Scientist: The target is UPF0223 protein YktA from Bacillus subtilis: MEYQYPMNEDWTTEEAVDVIAFFQQVELAYEKGADREELLKAYRRFKEIVPGKAEEKKLCGEFEEQSTYSPYRTVKQARESDHAKIKM

The starting antibody Fv is: VH: EVQLVQSGAEVKKPGSSVKVSCKASGGNFRLDLTSWVRQAPGQGLEWMGVILPVIDKTNYAQKFQGRVTITADESTSTAYMELSSLRSEDTAVYYCARRVTSPDGGRSTIYWGQGTLVTVSS VL: NFMLTQPHSVSESPGKTVTISCTRSSGSIGKNQYQWYQQRPGSAPTTVIYDGTIRPSGVPDRFSGSIDSSSNSASLTISGLKTEDEADYYCQSYDDSRDTRVFGGGTKLTVL

In silico complex, binder last:
């Protein structure tokens, strides 16, 4: 049974897709490894949609609670890594 | 491989409804956007609406608001478009188009169904 | 809402290069908001460019997309024209204010 992605009803359809795409990058990083450039690109788009730190923390917390994957740690590793592939 | 197969051509009377199906294979149907687009004879492409199945989010072009209903059945990976109160100007080829994300996390392309001709005539 | 304006038709000789424009009437053009579709007569559309510049697998590298913020337009460029490139070409973008998508009127490409 797949968990649900955190959602905001106020997002446009394209915004909803782009937020889901960021969480999919986090999943990929824990499972098979994520391309660093794609992950950071998805995060930048996520921050355009969710610029406030409080809402980001809430959404990422909801995702981590359901998935056990940490968006925070994943982004931190992508920012700090020299490697093209991020594997958590 | 991603494929979209639509239901067959239909002939309808004015005032009736039509429901066109679009069965998807490959990709992740639940997470992919499915749009419906129509093309009247000799005309360009006209966007009707979209569904994101994972959250059952739909949005429709203003022109079709109140007449179009887009649904998805995750168990069969099938999207549906129903257009009611048909008129002769609704005669068109109706396409589904699916935006797919690669399993490797990159963006992927948009795939199109083969089209369904709906003819509305008395 | 806004419109996407394309030339009605363009023509060029085999082996040459053609550029098809798609100009947004209001609001800013975004890099990843444009798709280009090719439609041959009697066939469903197929995608030749998505997200402004990205070419799907199987699309020849002579197809390229670009975005010009100063003219608020997207462009499809086809180099080394072949007779099989003769088709209608549509651009498509997003209207964020209505959460809808918008198609250009289409361009008929003739390869002489």
């Amino acid at each position: 049974m797949e968990y649900q992605y955190p959602m905001n009803e106020d997002w446009t359809t394209e915004e909803a897709v782009d937020v889901i795409a960021f969480f999919q990058q986090v999943e990929l990083a824990y499972e098979k490894g994520a391309d660093r450039e794609e992950l950071l690109k998805a995060y930048r788009r996520f921050k355009e949609i969710v610029p406030g730190k409080a809402e980001e923390k809430k959404l990422c917390g909801e995702f981590e609670e359901q998935s056990t994957y940490s968006p925070y740690r994943t982004v931190k590793q992508a920012r700090e890594s020299d490697h093209a592939k991020i594997k958590m | 491989e991603v494929q979209l197969v639509q239901s067959g051509a239909e002939v309808k009377k004015p005032g009736s409804s039509v429901k066109v199906s679009c069965k998807a294979s490959g990709g992740n149907f639940r997470l992919d956007l499915t749009s419906w687009v129509r093309q009247a004879p000799g005309q360009g492409l006209e966007w009707m609406g979209v569904i994101l199945p994972v959250i059952d989010k739909t949005n429709y072009a203003q022109k079709f608001q109140g007449r179009v209903t887009i649904t998805a059945d995750e168990s069969t990976s099938t999207a549906y478009m129903e257009l009611s109160s048909l008129r002769s100007e609704d005669t068109a080829v109706y396409y589904c188009a699916r935006r797919v994300t690669s399993p490797d996390g990159g963006r992927s392309t948009i795939y199109w169904g083969q089209g369904t001709l709906v003819t509305v005539s008395s | 809402n806004f419109m996407l304006t394309q030339p009605h038709s363009v023509s060029e000789s085999p082996g040459k290069t053609v550029t098809i424009s798609c100009t947004r009437s209001s609001g800013s053009i975004g890099k990843n908001q444009y798709q280009w579709y090719q439609q041959r007569p009697g066939s469903a559309p197929t995608t030749v460019i998505y997200d402004g510049t990205i070419r799907p697998s199987g699309v020849p590298d002579r197809f390229s997309g670009s975005i010009d913020s100063s003219s608020n337009s997207a462009s499809l460029t086809i180099s080394g024209l072949k007779t099989e490139d003769e088709a209608d070409y549509y651009c498509q973008s997003y209207d964020d204010s209505r959460d809808t998508r918008v198609f250009g009127g289409g361009t008929k490409l003739t390869v002489l």

Every structure and binding outcome here is predicted, not measured.

Numbering sequentially along each chain, heavy (H:) and light (L:), what do H:P103W, H:D104V and L:D99S do?

Colleague: They bring a large predicted loss. The original CDR-H3 residues only graze target Leu28, whereas L:Asp99 in CDR-L3 rests against target Thr12 and Thr13 and hydrogen-bonds to the latter's backbone and side chain. Serine may not sustain those bonds, but the candidate has no reliable pose to check.

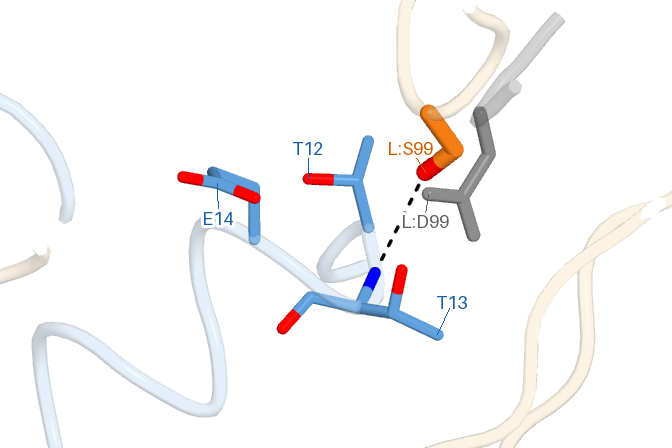
L:D99S beside target Thr12, Thr13 and Glu14, with the old side chain gray, the new orange and target residues blue. Each close-up shows one of several predicted models, with close polar atoms joined by dashes; the text follows the consensus of the predictions, so the two can differ.

Scientist: What about H:L33H, H:R107I and L:Y94N?

Colleague: A large loss is predicted. In the parent sequence, H:Leu33 meets target Thr13 and Val17, H:Arg107 forms a salt bridge with target Asp18, and L:Tyr94 lies against target Glu14. Packing and charge change together, and the new placement is uncertain.

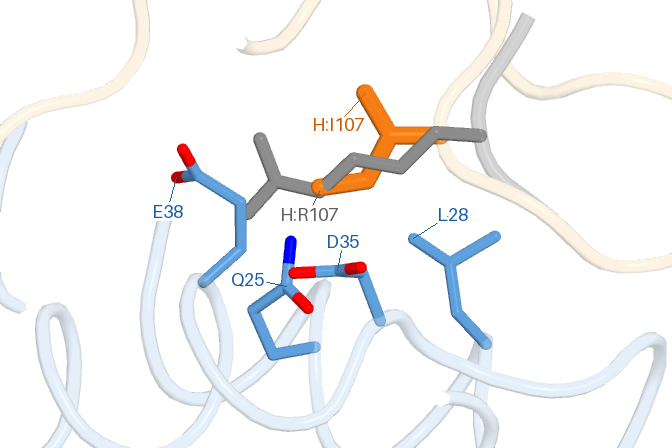
H:R107I with target Gln25, Leu28, Asp35 and Glu38, the old binder overlaid on the new pose.

Scientist: And H:R30K with H:T101N?

Colleague: That gives a predicted loss. H:Arg30 only brushes target Tyr3 and Gln4, as H:Thr101 does target Gln24. Such faint contacts don't explain why this candidate lacks a dependable pose.

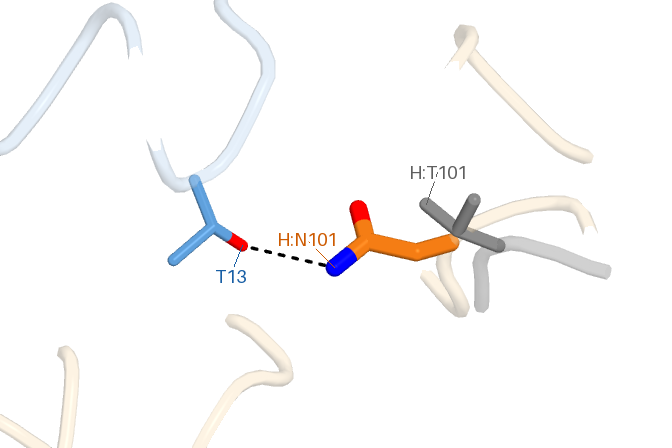
H:T101N with target Thr13, the old binder overlaid on the new pose.

Scientist: How do H:V54I and H:G106L fare?

Colleague: They yield a large predicted gain, and this becomes the parent sequence. In CDR-H2, H:Val54 skims target Ile20, while H:Ile54 settles against target Tyr5. In CDR-H3, H:Gly106 has no lasting contact, while H:Leu106 just reaches target Glu38. Added nonpolar surface or a stiffer loop could help, but neither mutation is isolated.

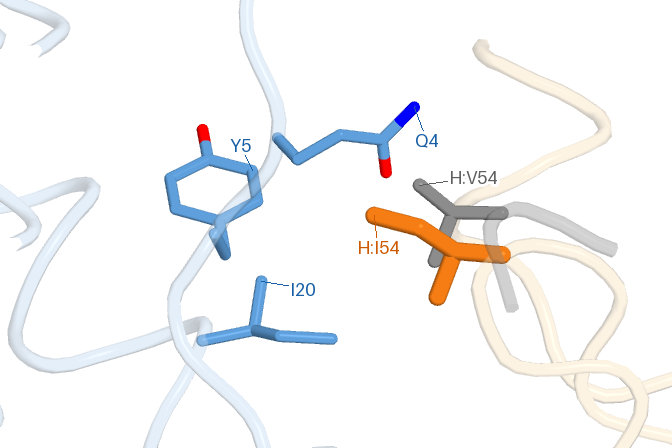
H:V54I beside target Gln4, Tyr5 and Ile20.

Scientist: What follows from H:I54L and H:L106N?

Colleague: The prediction is a large loss. One mutation shifts the branching of the side chain facing target Tyr5, and the other puts a polar amide where leucine approaches target Glu38. Without a trustworthy pose, either could be responsible.

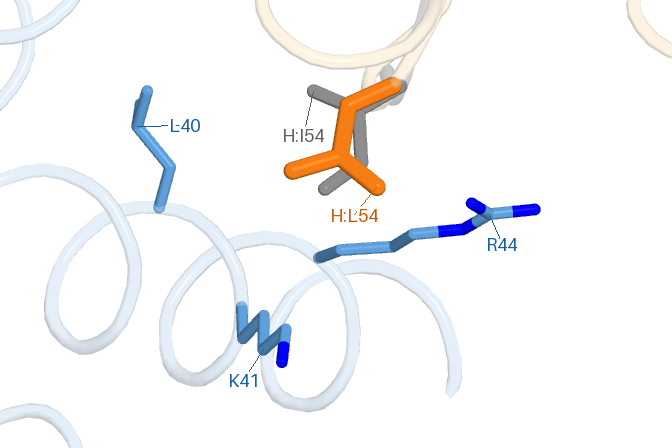
H:I54L with target Leu40, Lys41 and Arg44, the old binder overlaid on the new pose.

Scientist: And H:L52F with H:I54V?

Colleague: Together they give a predicted gain, and both carry forward. H:Leu52 contacts target Val17, whereas H:Phe52 spans the target's helical Ala16, Val17 and Ile20. H:Val54 keeps the contact with target Tyr5. Elsewhere, H:Arg30 picks up target Glu2 and a hydrogen bond to the target's Tyr3 backbone, while H:Lys57 loses its bond to the target's Glu9 backbone. The broad ring plausibly suits that nonpolar helix face, though the mutations come as a pair.

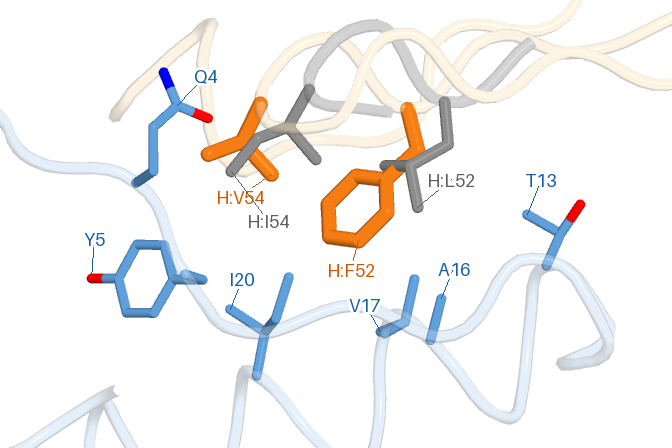
H:L52F and H:I54V beside target Tyr5, Ala16, Val17 and Ile20.

Scientist: What happens with H:L31T, L:D99T and L:R101Q?

Colleague: They cause a large predicted loss. H:Leu31 sits against target Tyr5 and Gln24, L:Asp99 bonds to target Thr13, and L:Arg101 pairs with target Glu14. No convincing pose emerges, perhaps because packing surface and polar anchors change together.

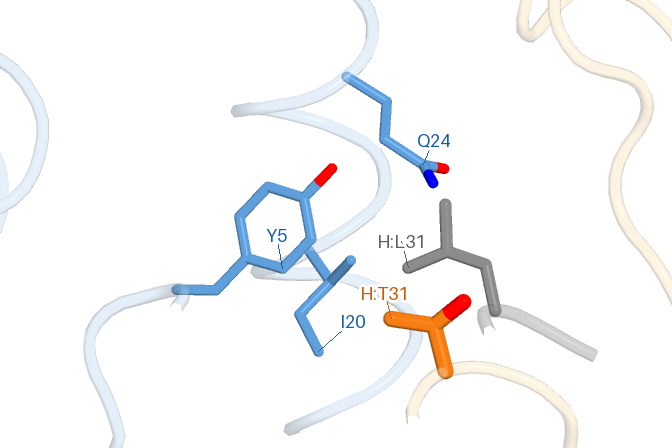
H:L31T beside target Tyr5, Ile20 and Gln24.

Scientist: How about H:R30N, H:R99E and L:Y94N?

Colleague: This candidate also shows a large predicted loss. H:Arg30 and H:Arg99 form salt bridges with target Glu2 and Glu14 respectively, and L:Tyr94 hydrogen-bonds to target Thr12. The new pose is unresolved, but neutralizing or reversing positive charges probably suits these acidic sites poorly.

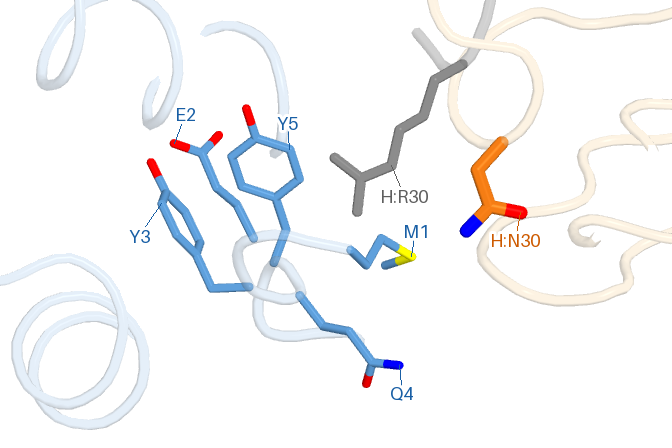
H:R30N beside target Glu2, Tyr3 and Gln4.

Scientist: What do H:N28S, H:I55F and L:S97K do?

Colleague: A slight gain is predicted, and all three enter the parent sequence. H:Ile55 meets only target Met7, while H:Phe55 reaches target Tyr5, Pro6, Met7, Ala16 and Ile20, bridging loop and helix. The other two positions make no stable contact before or after, so the ring is the likeliest contributor. H:Val54 loses its packing against target Tyr5, which may limit the benefit.

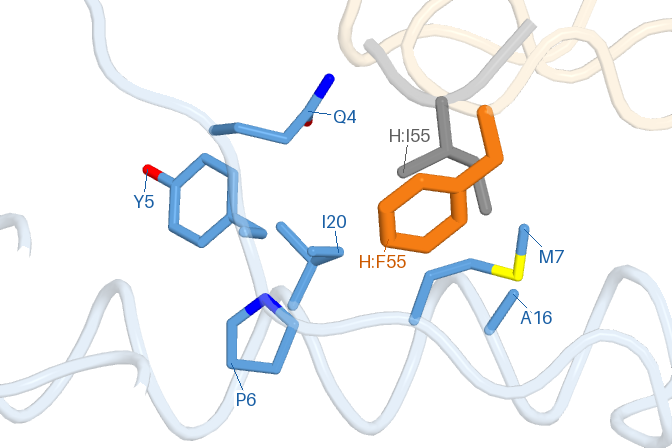
H:I55F beside target Tyr5, Pro6, Met7, Ala16 and Ile20.

Scientist: And H:S102M with L:D99T?

Colleague: The result is a large predicted loss. H:Ser102 hardly reaches target Gln24, so suspicion falls on L:Asp99, whose bonds to target Thr13 a neutral, branched threonine may not reproduce. The modelled placement is too uncertain to confirm that.

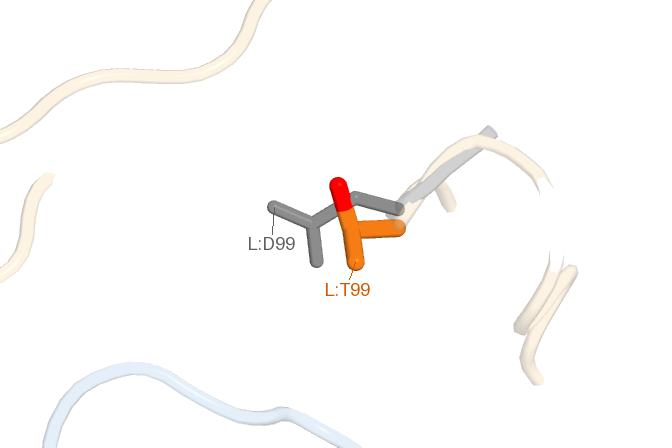
L:D99T, the old binder overlaid on the new pose, with no target residue near enough to draw.

Scientist: What comes of H:F55I, H:R99E and H:L106G?

Colleague: They produce a large predicted loss. H:Ile55 retains only target Met7, H:Glu99 puts a negative charge beside target Glu14 in place of a salt bridge, and H:Gly106 gives up leucine's packing against target Glu38. L:Tyr94 also loses contacts. Repulsion and reduced packing probably both count.

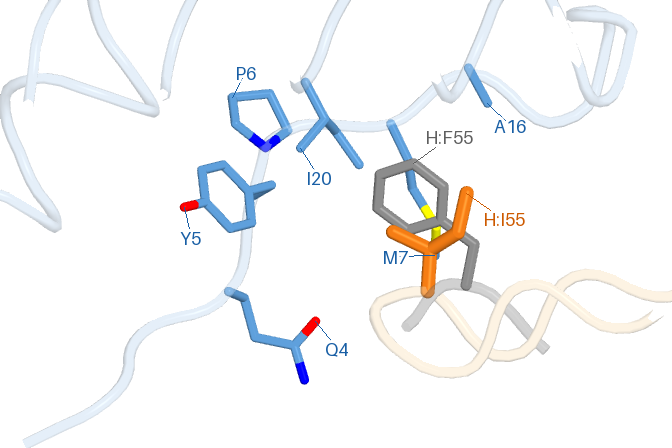
H:F55I beside target Tyr5, Pro6, Met7, Ala16 and Ile20.

Scientist: How do H:R30T and L:D99L compare with the parent sequence?

Colleague: They come out as a large predicted loss. Threonine cannot replace the salt bridge from H:Arg30 to target Glu2, and leucine's side chain cannot hydrogen-bond to target Thr13 as L:Asp99 does. That may be why no clear pose results.

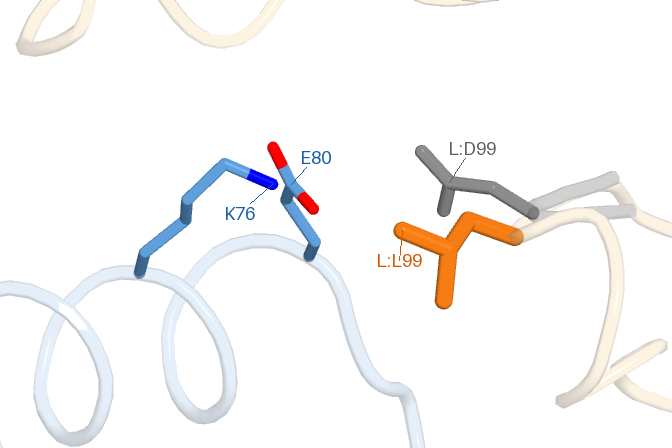
L:D99L with target Lys76 and Glu80, the old binder overlaid on the new pose.

Scientist: And H:V50L with H:R99H?

Colleague: A loss is predicted. H:Leu50 touches target Thr13 just as valine does, but H:His99 drops the salt bridge to target Glu14 and finds no steady partner. Histidine is shorter and mostly neutral, which may explain it, although L:Arg101 also loses its bond to target Thr13.

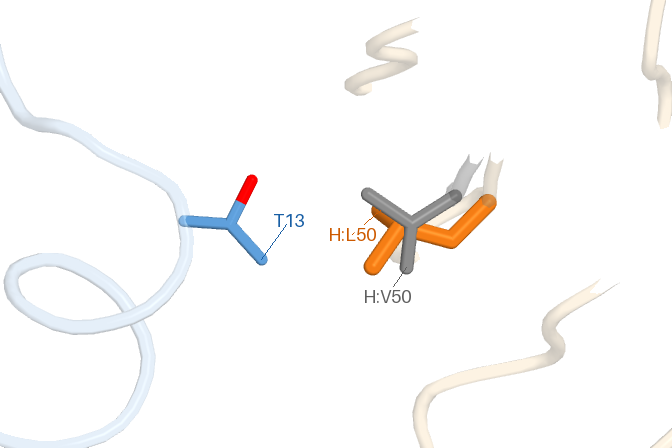
H:V50L beside target Thr13.

Scientist: What about H:F55V, H:P103T and H:D104S?

Colleague: That candidate registers a predicted loss. H:Val55 keeps only target Met7 among the ring's partners. H:Thr103 stays peripheral, and H:Ser104 preserves the backbone hydrogen bond to target Gln25 while adding contact with target Glu38. Losing the aromatic coverage seems the likeliest cause.

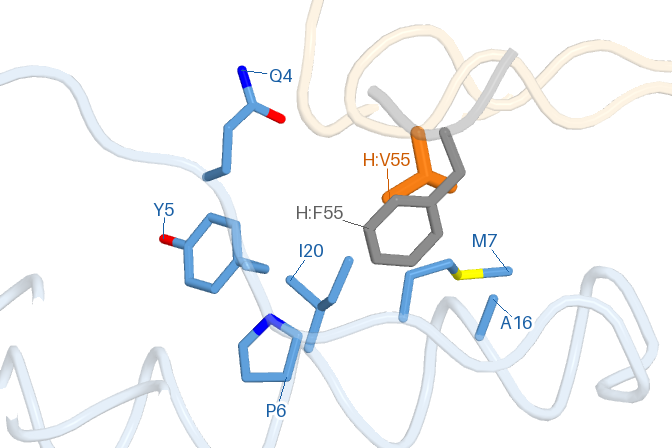
H:F55V beside target Tyr5, Pro6, Met7, Ala16 and Ile20.

Scientist: What do H:V54I and H:L106G give?

Colleague: They give a large predicted loss. H:Ile54 packs more fully than valine, against target Tyr5 and Ile20, but H:Phe55 loses target Tyr5 and Pro6, suggesting that the neighbours compete for space. H:Gly106 leaves target Glu38, and H:Asp104 loses its bond to target Gln25. This hints that H:Leu106 matters in the earlier gain, without isolating it.

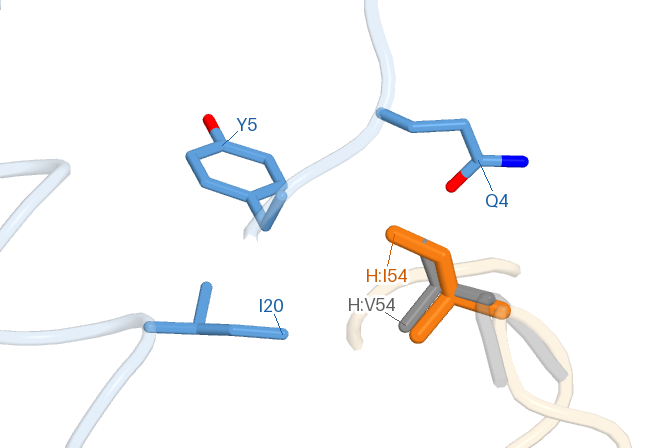
H:V54I beside target Gln4, Tyr5 and Ile20.

Scientist: And L:D99Q with L:R101Q?

Colleague: The predicted loss is large. L:Gln99 bonds to the backbone of target Glu9 and Trp11 instead of Thr13, and L:Gln101 forfeits arginine's links to target Thr13 and Glu14. H:Phe52 also comes away from target Val17 and Ile20, so the charged pair may position the wider interface.

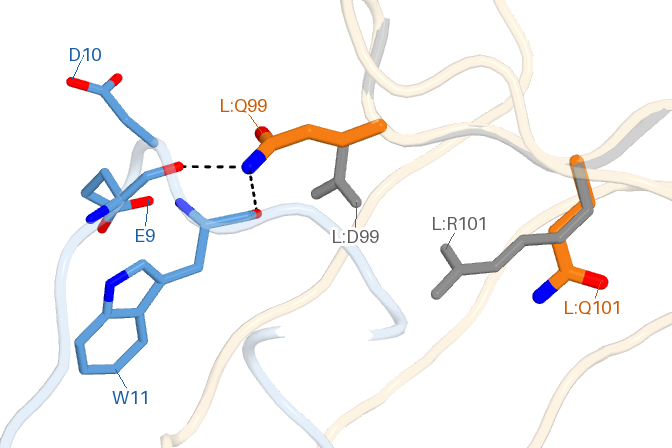
L:D99Q and L:R101Q with target Glu9, Asp10 and Trp11, the old binder overlaid on the new pose.

Scientist: Which candidate is best overall?

Colleague: The one carrying H:N28S, H:L52F, H:I55F, H:G106L and L:S97K, a large predicted gain over the start with a confidently modelled interface: VH: EVQLVQSGAEVKKPGSSVKVSCKASGGSFRLDLTSWVRQAPGQGLEWMGVIFPVFDKTNYAQKFQGRVTITADESTSTAYMELSSLRSEDTAVYYCARRVTSPDGLRSTIYWGQGTLVTVSS VL: NFMLTQPHSVSESPGKTVTISCTRSSGSIGKNQYQWYQQRPGSAPTTVIYDGTIRPSGVPDRFSGSIDSSSNSASLTISGLKTEDEADYYCQSYDDKRDTRVFGGGTKLTVL

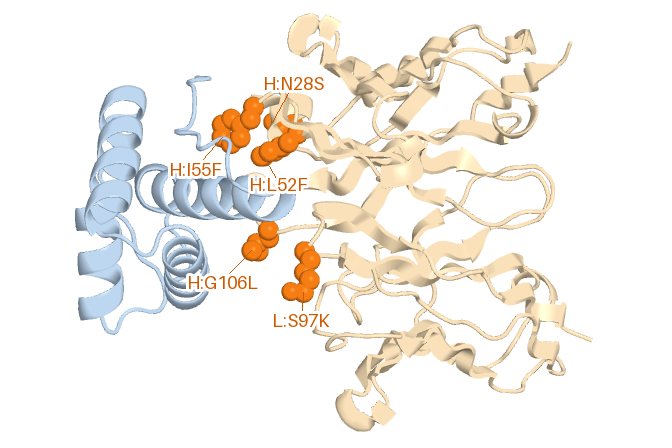
The whole complex, target pale blue and binder pale orange, with side chains that differ from the start as orange spheres.

Scientist: So what does this target want from a binder?

Colleague: The predictions favor aromatic rings, H:Phe52 and H:Phe55, over the patch formed by target Tyr5, Pro6, Met7, Ala16, Val17 and Ile20, supported by nonpolar H:Leu31 and H:Leu33. They also favor H:Leu106 against target Glu38.

For polar anchors, they favor L:Asp99 bonding to target Thr13, L:Tyr94 to target Thr12, and H:Lys57 to the target's nearby loop backbone. Positive charge belongs opposite the acids, with H:Arg99, H:Arg107 and L:Arg101 around target Glu14, and H:Arg30 at target Glu2.

They disfavor replacing L:Asp99, neutralizing or reversing those arginines, shrinking H:Phe55, or trading H:Leu106 for glycine or asparagine. Every candidate combines mutations, so each single-position preference remains an inference.